Engineer: The target is ribosomal protein uL23 from Thermosynechococcus vestitus: MTKVQPRALADLIKRPIITEKATVLLENNQYTFDVDRRATKPQIKAAIEELFNVKVTAVNTYHLPPKERRVGRFVGRRPRYKRAIVTLAPDSKIVLFPEV

The starting design is a 93-residue minibinder: SEEEIEKKIEKLLRFARRRLRKLRKEAKGLSPELRRRIRKAFRQVKRLKREVRRYFRKRGKKSRKVLLKIKQKLAFLFIKIRVIEKKVKKENQ

Here is the predicted structure of the unmutated complex.
Amino acid sequence: MTKVQPRALADLIKRPIITEKATVLLENNQYTFDVDRRATKPQIKAAIEELFNVKVTAVNTYHLPPKERRVGRFVGRRPRYKRAIVTLAPDSKIVLFPEV
Amino acid sequence: SEEEIEKKIEKLLRFARRRLRKLRKEAKGLSPELRRRIRKAFRQVKRLKREVRRYFRKRGKKSRKVLLKIKQKLAFLFIKIRVIEKKVKKENQ
Repeated sequence: MTKVQPRALADLIKRPIITEKATVLLENNQYTFDVDRRATKPQIKAAIEELFNVKVTAVNTYHLPPKERRVGRFVGRRPRYKRAIVTLAPDSKIVLFPEV
Repeated sequence: SEEEIEKKIEKLLRFARRRLRKLRKEAKGLSPELRRRIRKAFRQVKRLKREVRRYFRKRGKKSRKVLLKIKQKLAFLFIKIRVIEKKVKKENQ
């Protein structure tokens, strides 16, 4: 049985994205995160499920386009982030903030 | 209402600080990297408290974009706290 070796799975999740567009996705139980660019969909699923104790039904990923930077005569490229949209089961929600 | 939102955010920041104090105690004798993460999270709580107070003390029109950025920083803080909790639990096993 081939085993995906988890390193600190929680470290794969870099930050939640809370923009107006991402907030609209919450109505569809979809949560948006920036993740490690090398993270696979199964790793993202496992990380979110472990970190938040939820059931993930789908993970959609895409690379953000690099932003071109001009430094003198040099044209460089910033490292790309991977963005993930995580869809949860209807009975699951991510509680980003504890109930206080 | 804005007053209810401010009160909830302040409660969350107090809760975050309380959790970090507990984690600091539990992290005594654990890795320096983990203790550094906890110190960094304390500084983030302090910085975010100032941002929240500045935002809600302003009179007149308040920017929705700024409030969303505050909420993003708050959400990021709680993710960091969850990561610290997982690492403390793992190092204590």

Where do they meet?

Analyst: Mostly along binder helix 3, which lies against target Ala10, Arg15, Pro16, Ile18, Glu50 to Phe52, and the tail around Phe97. Helix 1 also touches that tail, and helix 2 reaches target Asp11. All structures and binding effects here are computed, not measured, and may be mistaken.

Engineer: The first round pairs L12E with A75M. Might that be expected to bind more poorly?

Analyst: Yes, poorer binding is expected. Binder Leu12, in helix 1, rests on target Phe97, Pro98 and Val100, and Ala75, in helix 3, also meets Phe97. The variant cannot be placed reliably. A charge beside this greasy tail or crowding at 75 could be responsible. The starting design remains the current lead.

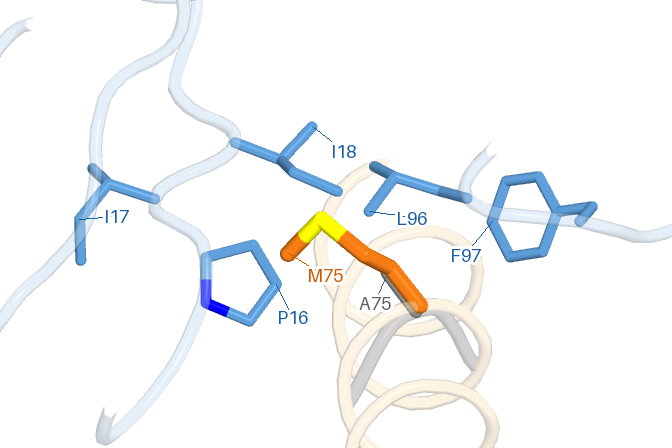
A75M, overlaid on the earlier pose near target Pro16, Ile18 and Phe97, with the old side chain gray, the new orange and target residues blue. These views use one predicted model apiece and draw its polar contacts as dashes; the text goes by what most predictions agree on, which may be fewer bonds.

Engineer: Is E33D with K86Y expected to enhance affinity or reduce it?

Analyst: It is expected to enhance it. In helix 3, Lys86 touches only target Glu50, bonding to its backbone. Tyr86 hydrogen-bonds to Glu50 and also covers Ala10 and Leu51, nonpolar surface that plausibly suits a ring. Binder position 33, in helix 2, has no lasting contact either way, though its contribution isn't separated out. Both swaps carry forward.

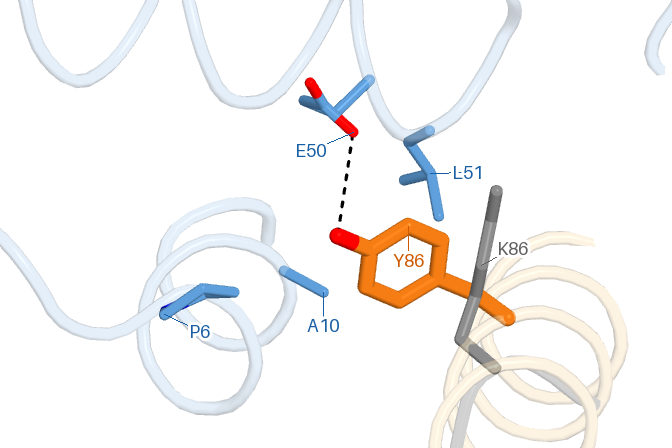
K86Y beside target Pro6, Ala10, Glu50 and Leu51.

Engineer: Imagine the current lead with only F76L and K87E changed. How would its affinity compare?

Analyst: Predicted affinity is lower, so neither stays. In helix 3, Phe76 lies against target Lys14 and Arg15, while Lys87 bonds to the Arg7 backbone and pairs with Asp11. The variant's binding mode is uncertain. Glutamate might repel Asp11, and leucine might cover less than the ring.

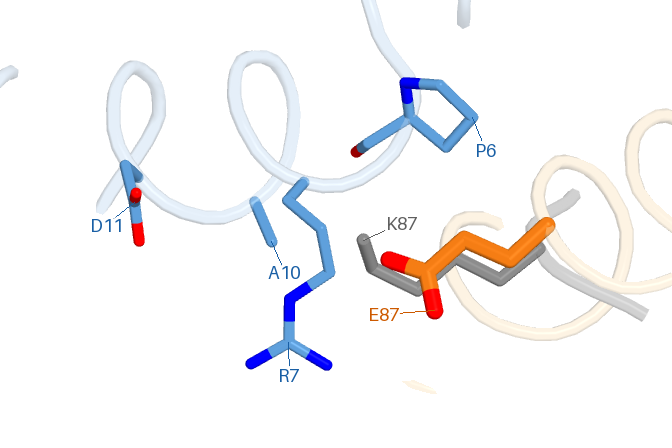
K87E near target Arg7 and Asp11.

Engineer: What's the verdict on Y86H?

Analyst: Neutral, with predicted binding about unchanged. Like tyrosine, histidine touches target Ala10, Glu50 and Leu51 and hydrogen-bonds to Glu50, suggesting that either polar ring serves. The current lead keeps Tyr86.

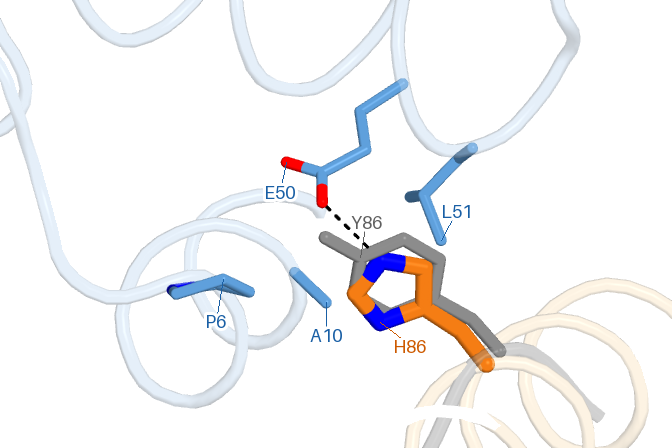
Y86H beside target Ala10, Glu50 and Leu51.

Engineer: Might Q72H bind more poorly?

Analyst: Yes, that is the prediction. Gln72, in helix 3, hydrogen-bonds to the target backbone at Pro16 and Ile18. Histidine leans on Ile18 and keeps only that bond. A flexible amide probably fits this stretch of backbone better, and Gln72 stays.

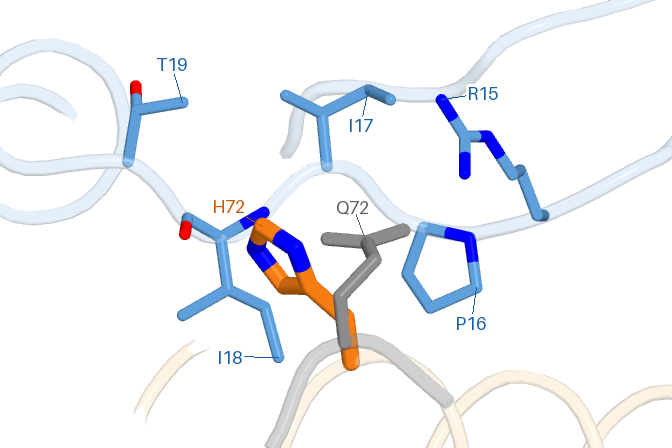
Q72H beside target Pro16, Ile17 and Ile18.

Engineer: Should Q72G with F78L raise affinity or lower it?

Analyst: It is expected to lower it sharply, and both are dropped. Glycine has no side chain to make the glutamine's bonds, and leucine replaces a helix 3 ring lying on target Leu96, Phe97 and Pro98. Glycine may also loosen the helix. No dependable complex emerges, so the blame can't be divided.

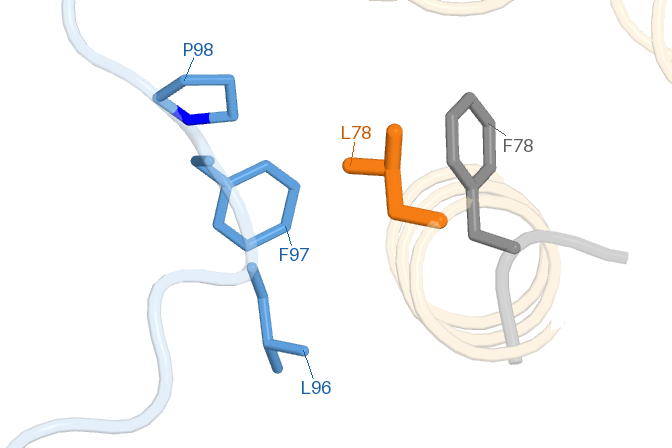
F78L near target Leu96, Phe97 and Pro98.

Engineer: Suppose the only swaps are K11M and L74A. How would affinity compare?

Analyst: It is modelled as lower, so the current lead stands. Binder position 11, in helix 1, still touches target Val100, and 74, in helix 3, still touches Phe97. Alanine offers that ring less surface, and binder Val83 loses target Leu51, either of which might matter.

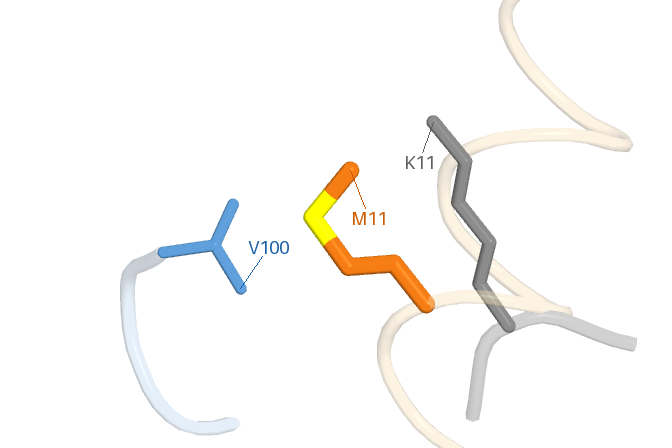
K11M beside target Val100.

Engineer: What's the verdict on K11A with L74F?

Analyst: Favourable: predicted binding improves, and both join the current lead. The target partners remain Val100 and Phe97. Phe74 may pack well ring against ring, and alanine generally favours helices, but this round isolates neither. The gain comes even though binder Leu12 and Phe78 lose touch with Phe97.

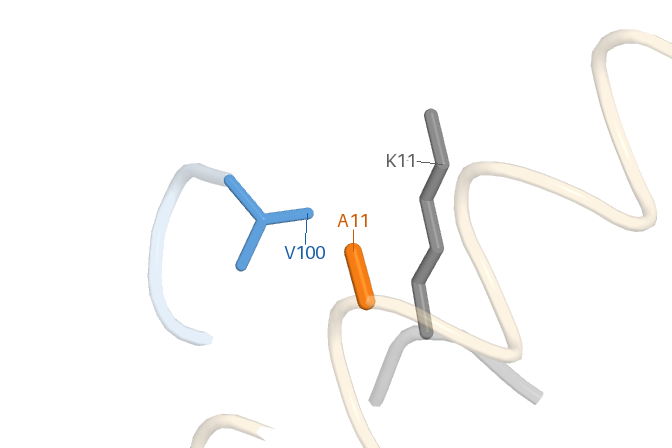
K11A beside target Val100.

Engineer: Might K87L be expected to weaken binding?

Analyst: No, it is predicted to bind better, and Leu87 is kept. The lysine's salt bridge to target Asp11 and bond to the Arg7 backbone give way to packing against Pro6 and Arg7. Binder Asp33 also gains a salt bridge to Arg7. Nonpolar contact and the new charge pair apparently outweigh what is lost.

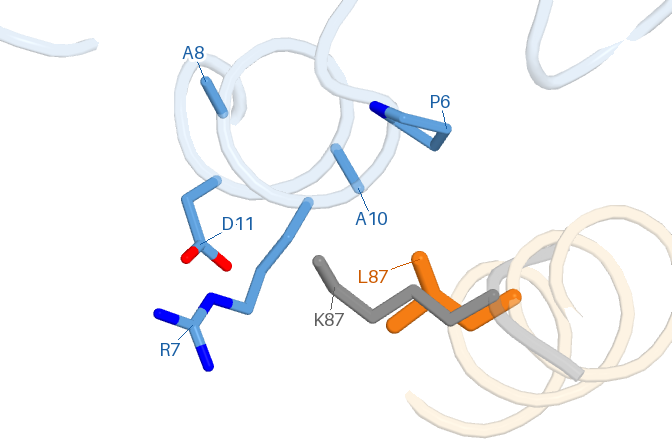
K87L near target Pro6, Arg7 and Asp11.

Engineer: Is R82W with L87N expected to be enhancing or reducing?

Analyst: Expected to be strongly reducing, so neither is adopted. Arg82, in helix 3, bonds to the target's Leu51 backbone and rests on Phe52, while Leu87 covers target Pro6 and Arg7. The variant has no trustworthy placement. Tryptophan may be too bulky, or asparagine too short and polar.

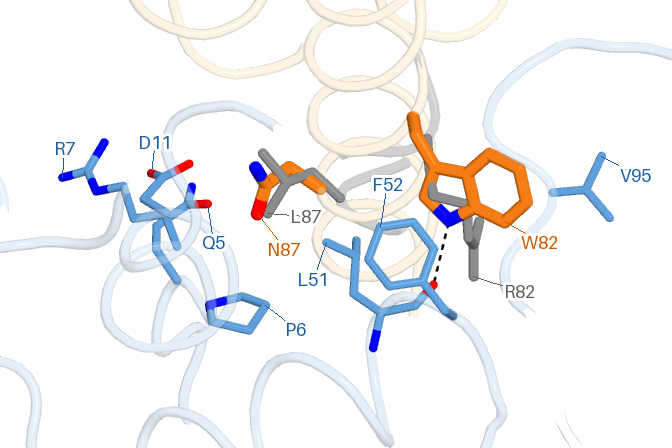
R82W and L87N with target Pro6, Arg7, Leu51 and Phe52.

Engineer: Picture the current lead with Q72F and F78L. Where would its affinity fall in comparison?

Analyst: Far lower, by prediction, and the pair is discarded. Phe72 touches target Ile18 but cannot make the glutamine's hydrogen bonds. Leu78 gives up target Pro98 and only grazes Val95 and Leu96. Binder Phe15 also loses Pro98, and Ala75 loses Ile18 and Phe97. Both swaps may contribute.

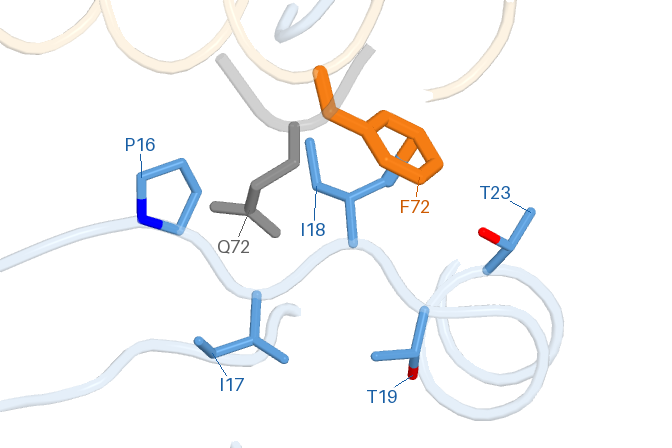
Q72F beside target Pro16, Ile18 and Thr19.

Engineer: And the verdict on F74M?

Analyst: Unfavourable, with weaker binding predicted. Methionine still reaches target Phe97, but binder Lys71 and Ala75 lose that residue as Leu12 and Phe78 regain it. This single swap suggests that a ring at 74 holds Phe97 in a better arrangement. Phe74 stays.

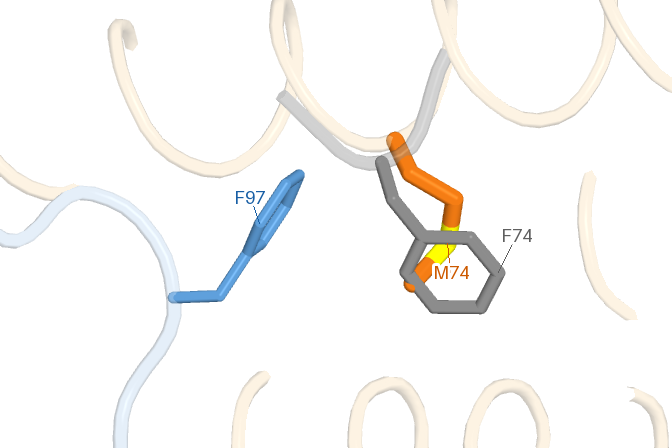
F74M beside target Phe97.

Engineer: Might L12M with L87F bind more poorly?

Analyst: Yes, much poorer binding is expected, so both leucines remain. Met12 trades target Pro98 and Val100 for Phe97. Phe87 keeps target Arg7 but trades Pro6 for Ala10, and binder Lys90 loses both Pro6 and its salt bridge to Glu50. The larger ring may displace that end of helix 3, though Met12 could share the cost.

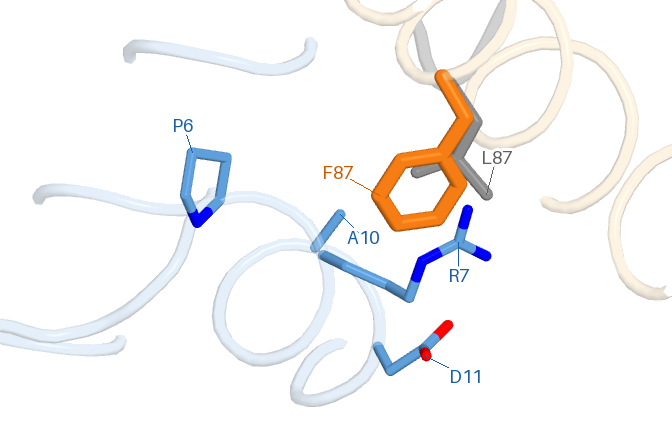
L87F near target Pro6, Arg7 and Ala10.

Engineer: Would Q72Y be expected to enhance or reduce affinity?

Analyst: A reduction is expected, and Gln72 is retained. Tyrosine lies against target Ile18 without bonding to the backbone there or at Pro16. Binder Lys71, Ala75 and Phe76 also lose contacts. As with histidine, a ring seems a poor substitute for the amide.

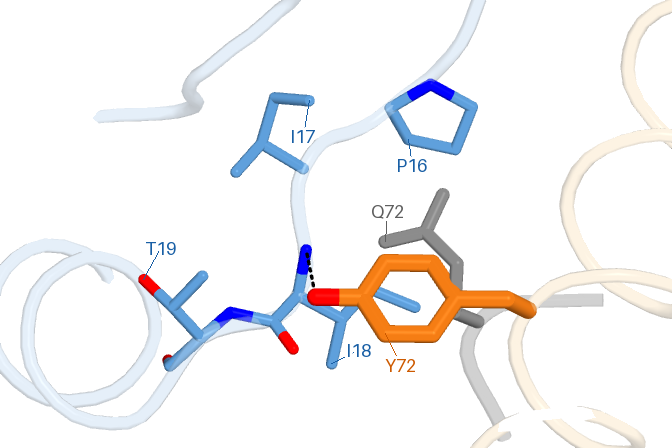
Q72Y beside target Pro16, Ile17 and Ile18.

Engineer: Imagine changing only Y86N. How would affinity compare?

Analyst: Computed affinity is far lower, so Tyr86 stays. Here tyrosine covers target Pro6, Glu50 and Leu51 and hydrogen-bonds to Glu50, whereas asparagine scarcely reaches Glu50 and Leu51. Since histidine is tolerated, the position appears to need a ring's reach and surface, beyond polarity alone.

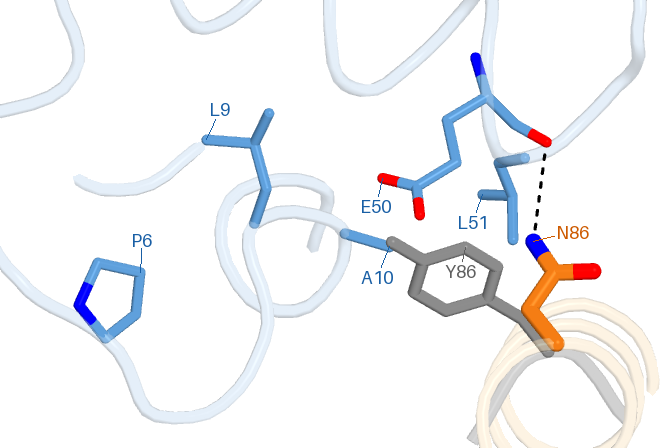
Y86N near target Pro6, Glu50 and Leu51.

Engineer: What's the verdict on I79L?

Analyst: Favourable, with stronger binding predicted. Ile79, in helix 3, touches target Pro16 and Phe52. Leucine keeps both and adds Ile13 and Arg15, while binder Phe78 gains target Phe97 and Val83 gains Ala10. Branching farther from the backbone probably fills this spot better. Leu79 enters the current lead.

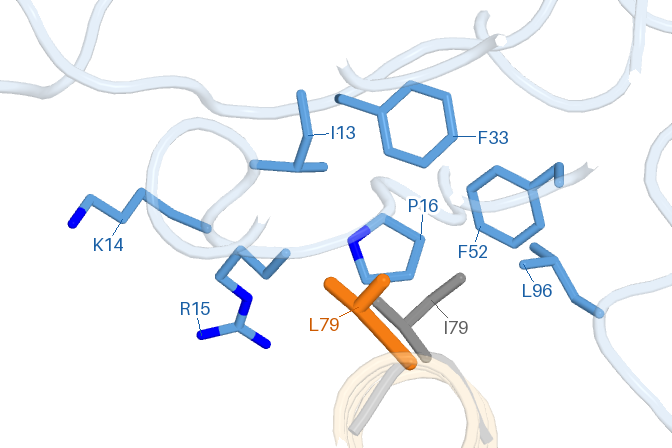
I79L among target Ile13, Arg15, Pro16 and Phe52.

Engineer: Might R82H be expected to bind more poorly?

Analyst: No, predicted binding is similar. Histidine preserves the bond to the target's Leu51 backbone and the contact with Phe52, so arginine's charge seems dispensable. Binder Leu79 loses target Ile13 and Val83 loses Ala10 without evident cost, so those contacts alone may not explain the previous round. Arg82 stays.

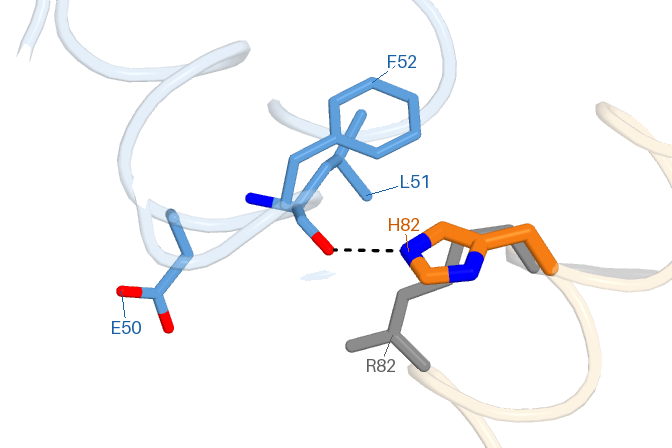
R82H beside target Glu50, Leu51 and Phe52.

Engineer: Which design comes out best overall?

Analyst: The one carrying K11A, E33D, L74F, I79L, K86Y and K87L. It is predicted to bind far better than the start, with a confidently modelled interface: SEEEIEKKIEALLRFARRRLRKLRKEAKGLSPDLRRRIRKAFRQVKRLKREVRRYFRKRGKKSRKVLLKIKQKFAFLFLKIRVIEYLVKKENQ

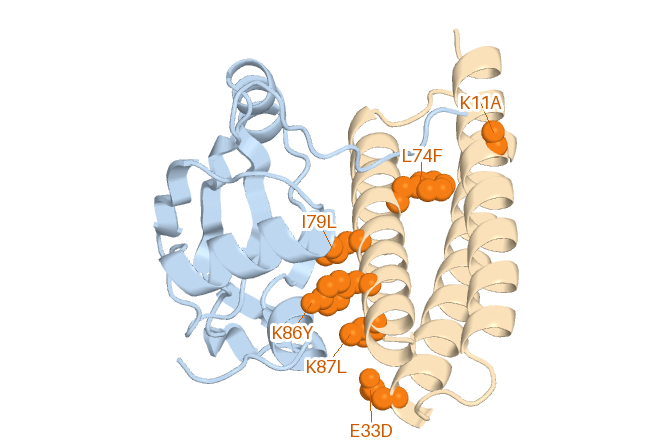
The final complex, with the target pale blue, the binder pale orange and side chains that differ from the start as orange spheres.

Engineer: So what does this target want from a binder?

Analyst: The predictions favour a helix 3 that combines nonpolar packing with a few hydrogen bonds. For packing, they prefer leucine at 79 against target Pro16 and Phe52, leucine at 87 against Pro6 and Arg7, and phenylalanine at 74 against Phe97. Binder Leu12 and Phe78 also hold the target's tail and look worth keeping, though they change only in paired swaps.

For hydrogen bonds, they favour glutamine at 72 for the target backbone around Ile18, arginine or histidine at 82 for the Leu51 backbone, and tyrosine or histidine at 86 for Glu50. Around these, binder Asp33, Arg37, Arg64 and Lys90 pair with target Arg7, Asp11, Glu20 and Glu50, respectively.

The clearest things they argue against are rings at 72, methionine at 74 and a short polar residue at 86. Glutamate or methionine at 12, tryptophan at 82, and glutamate, asparagine or phenylalanine at 87 are also suspect, although each shares its predicted loss with another swap.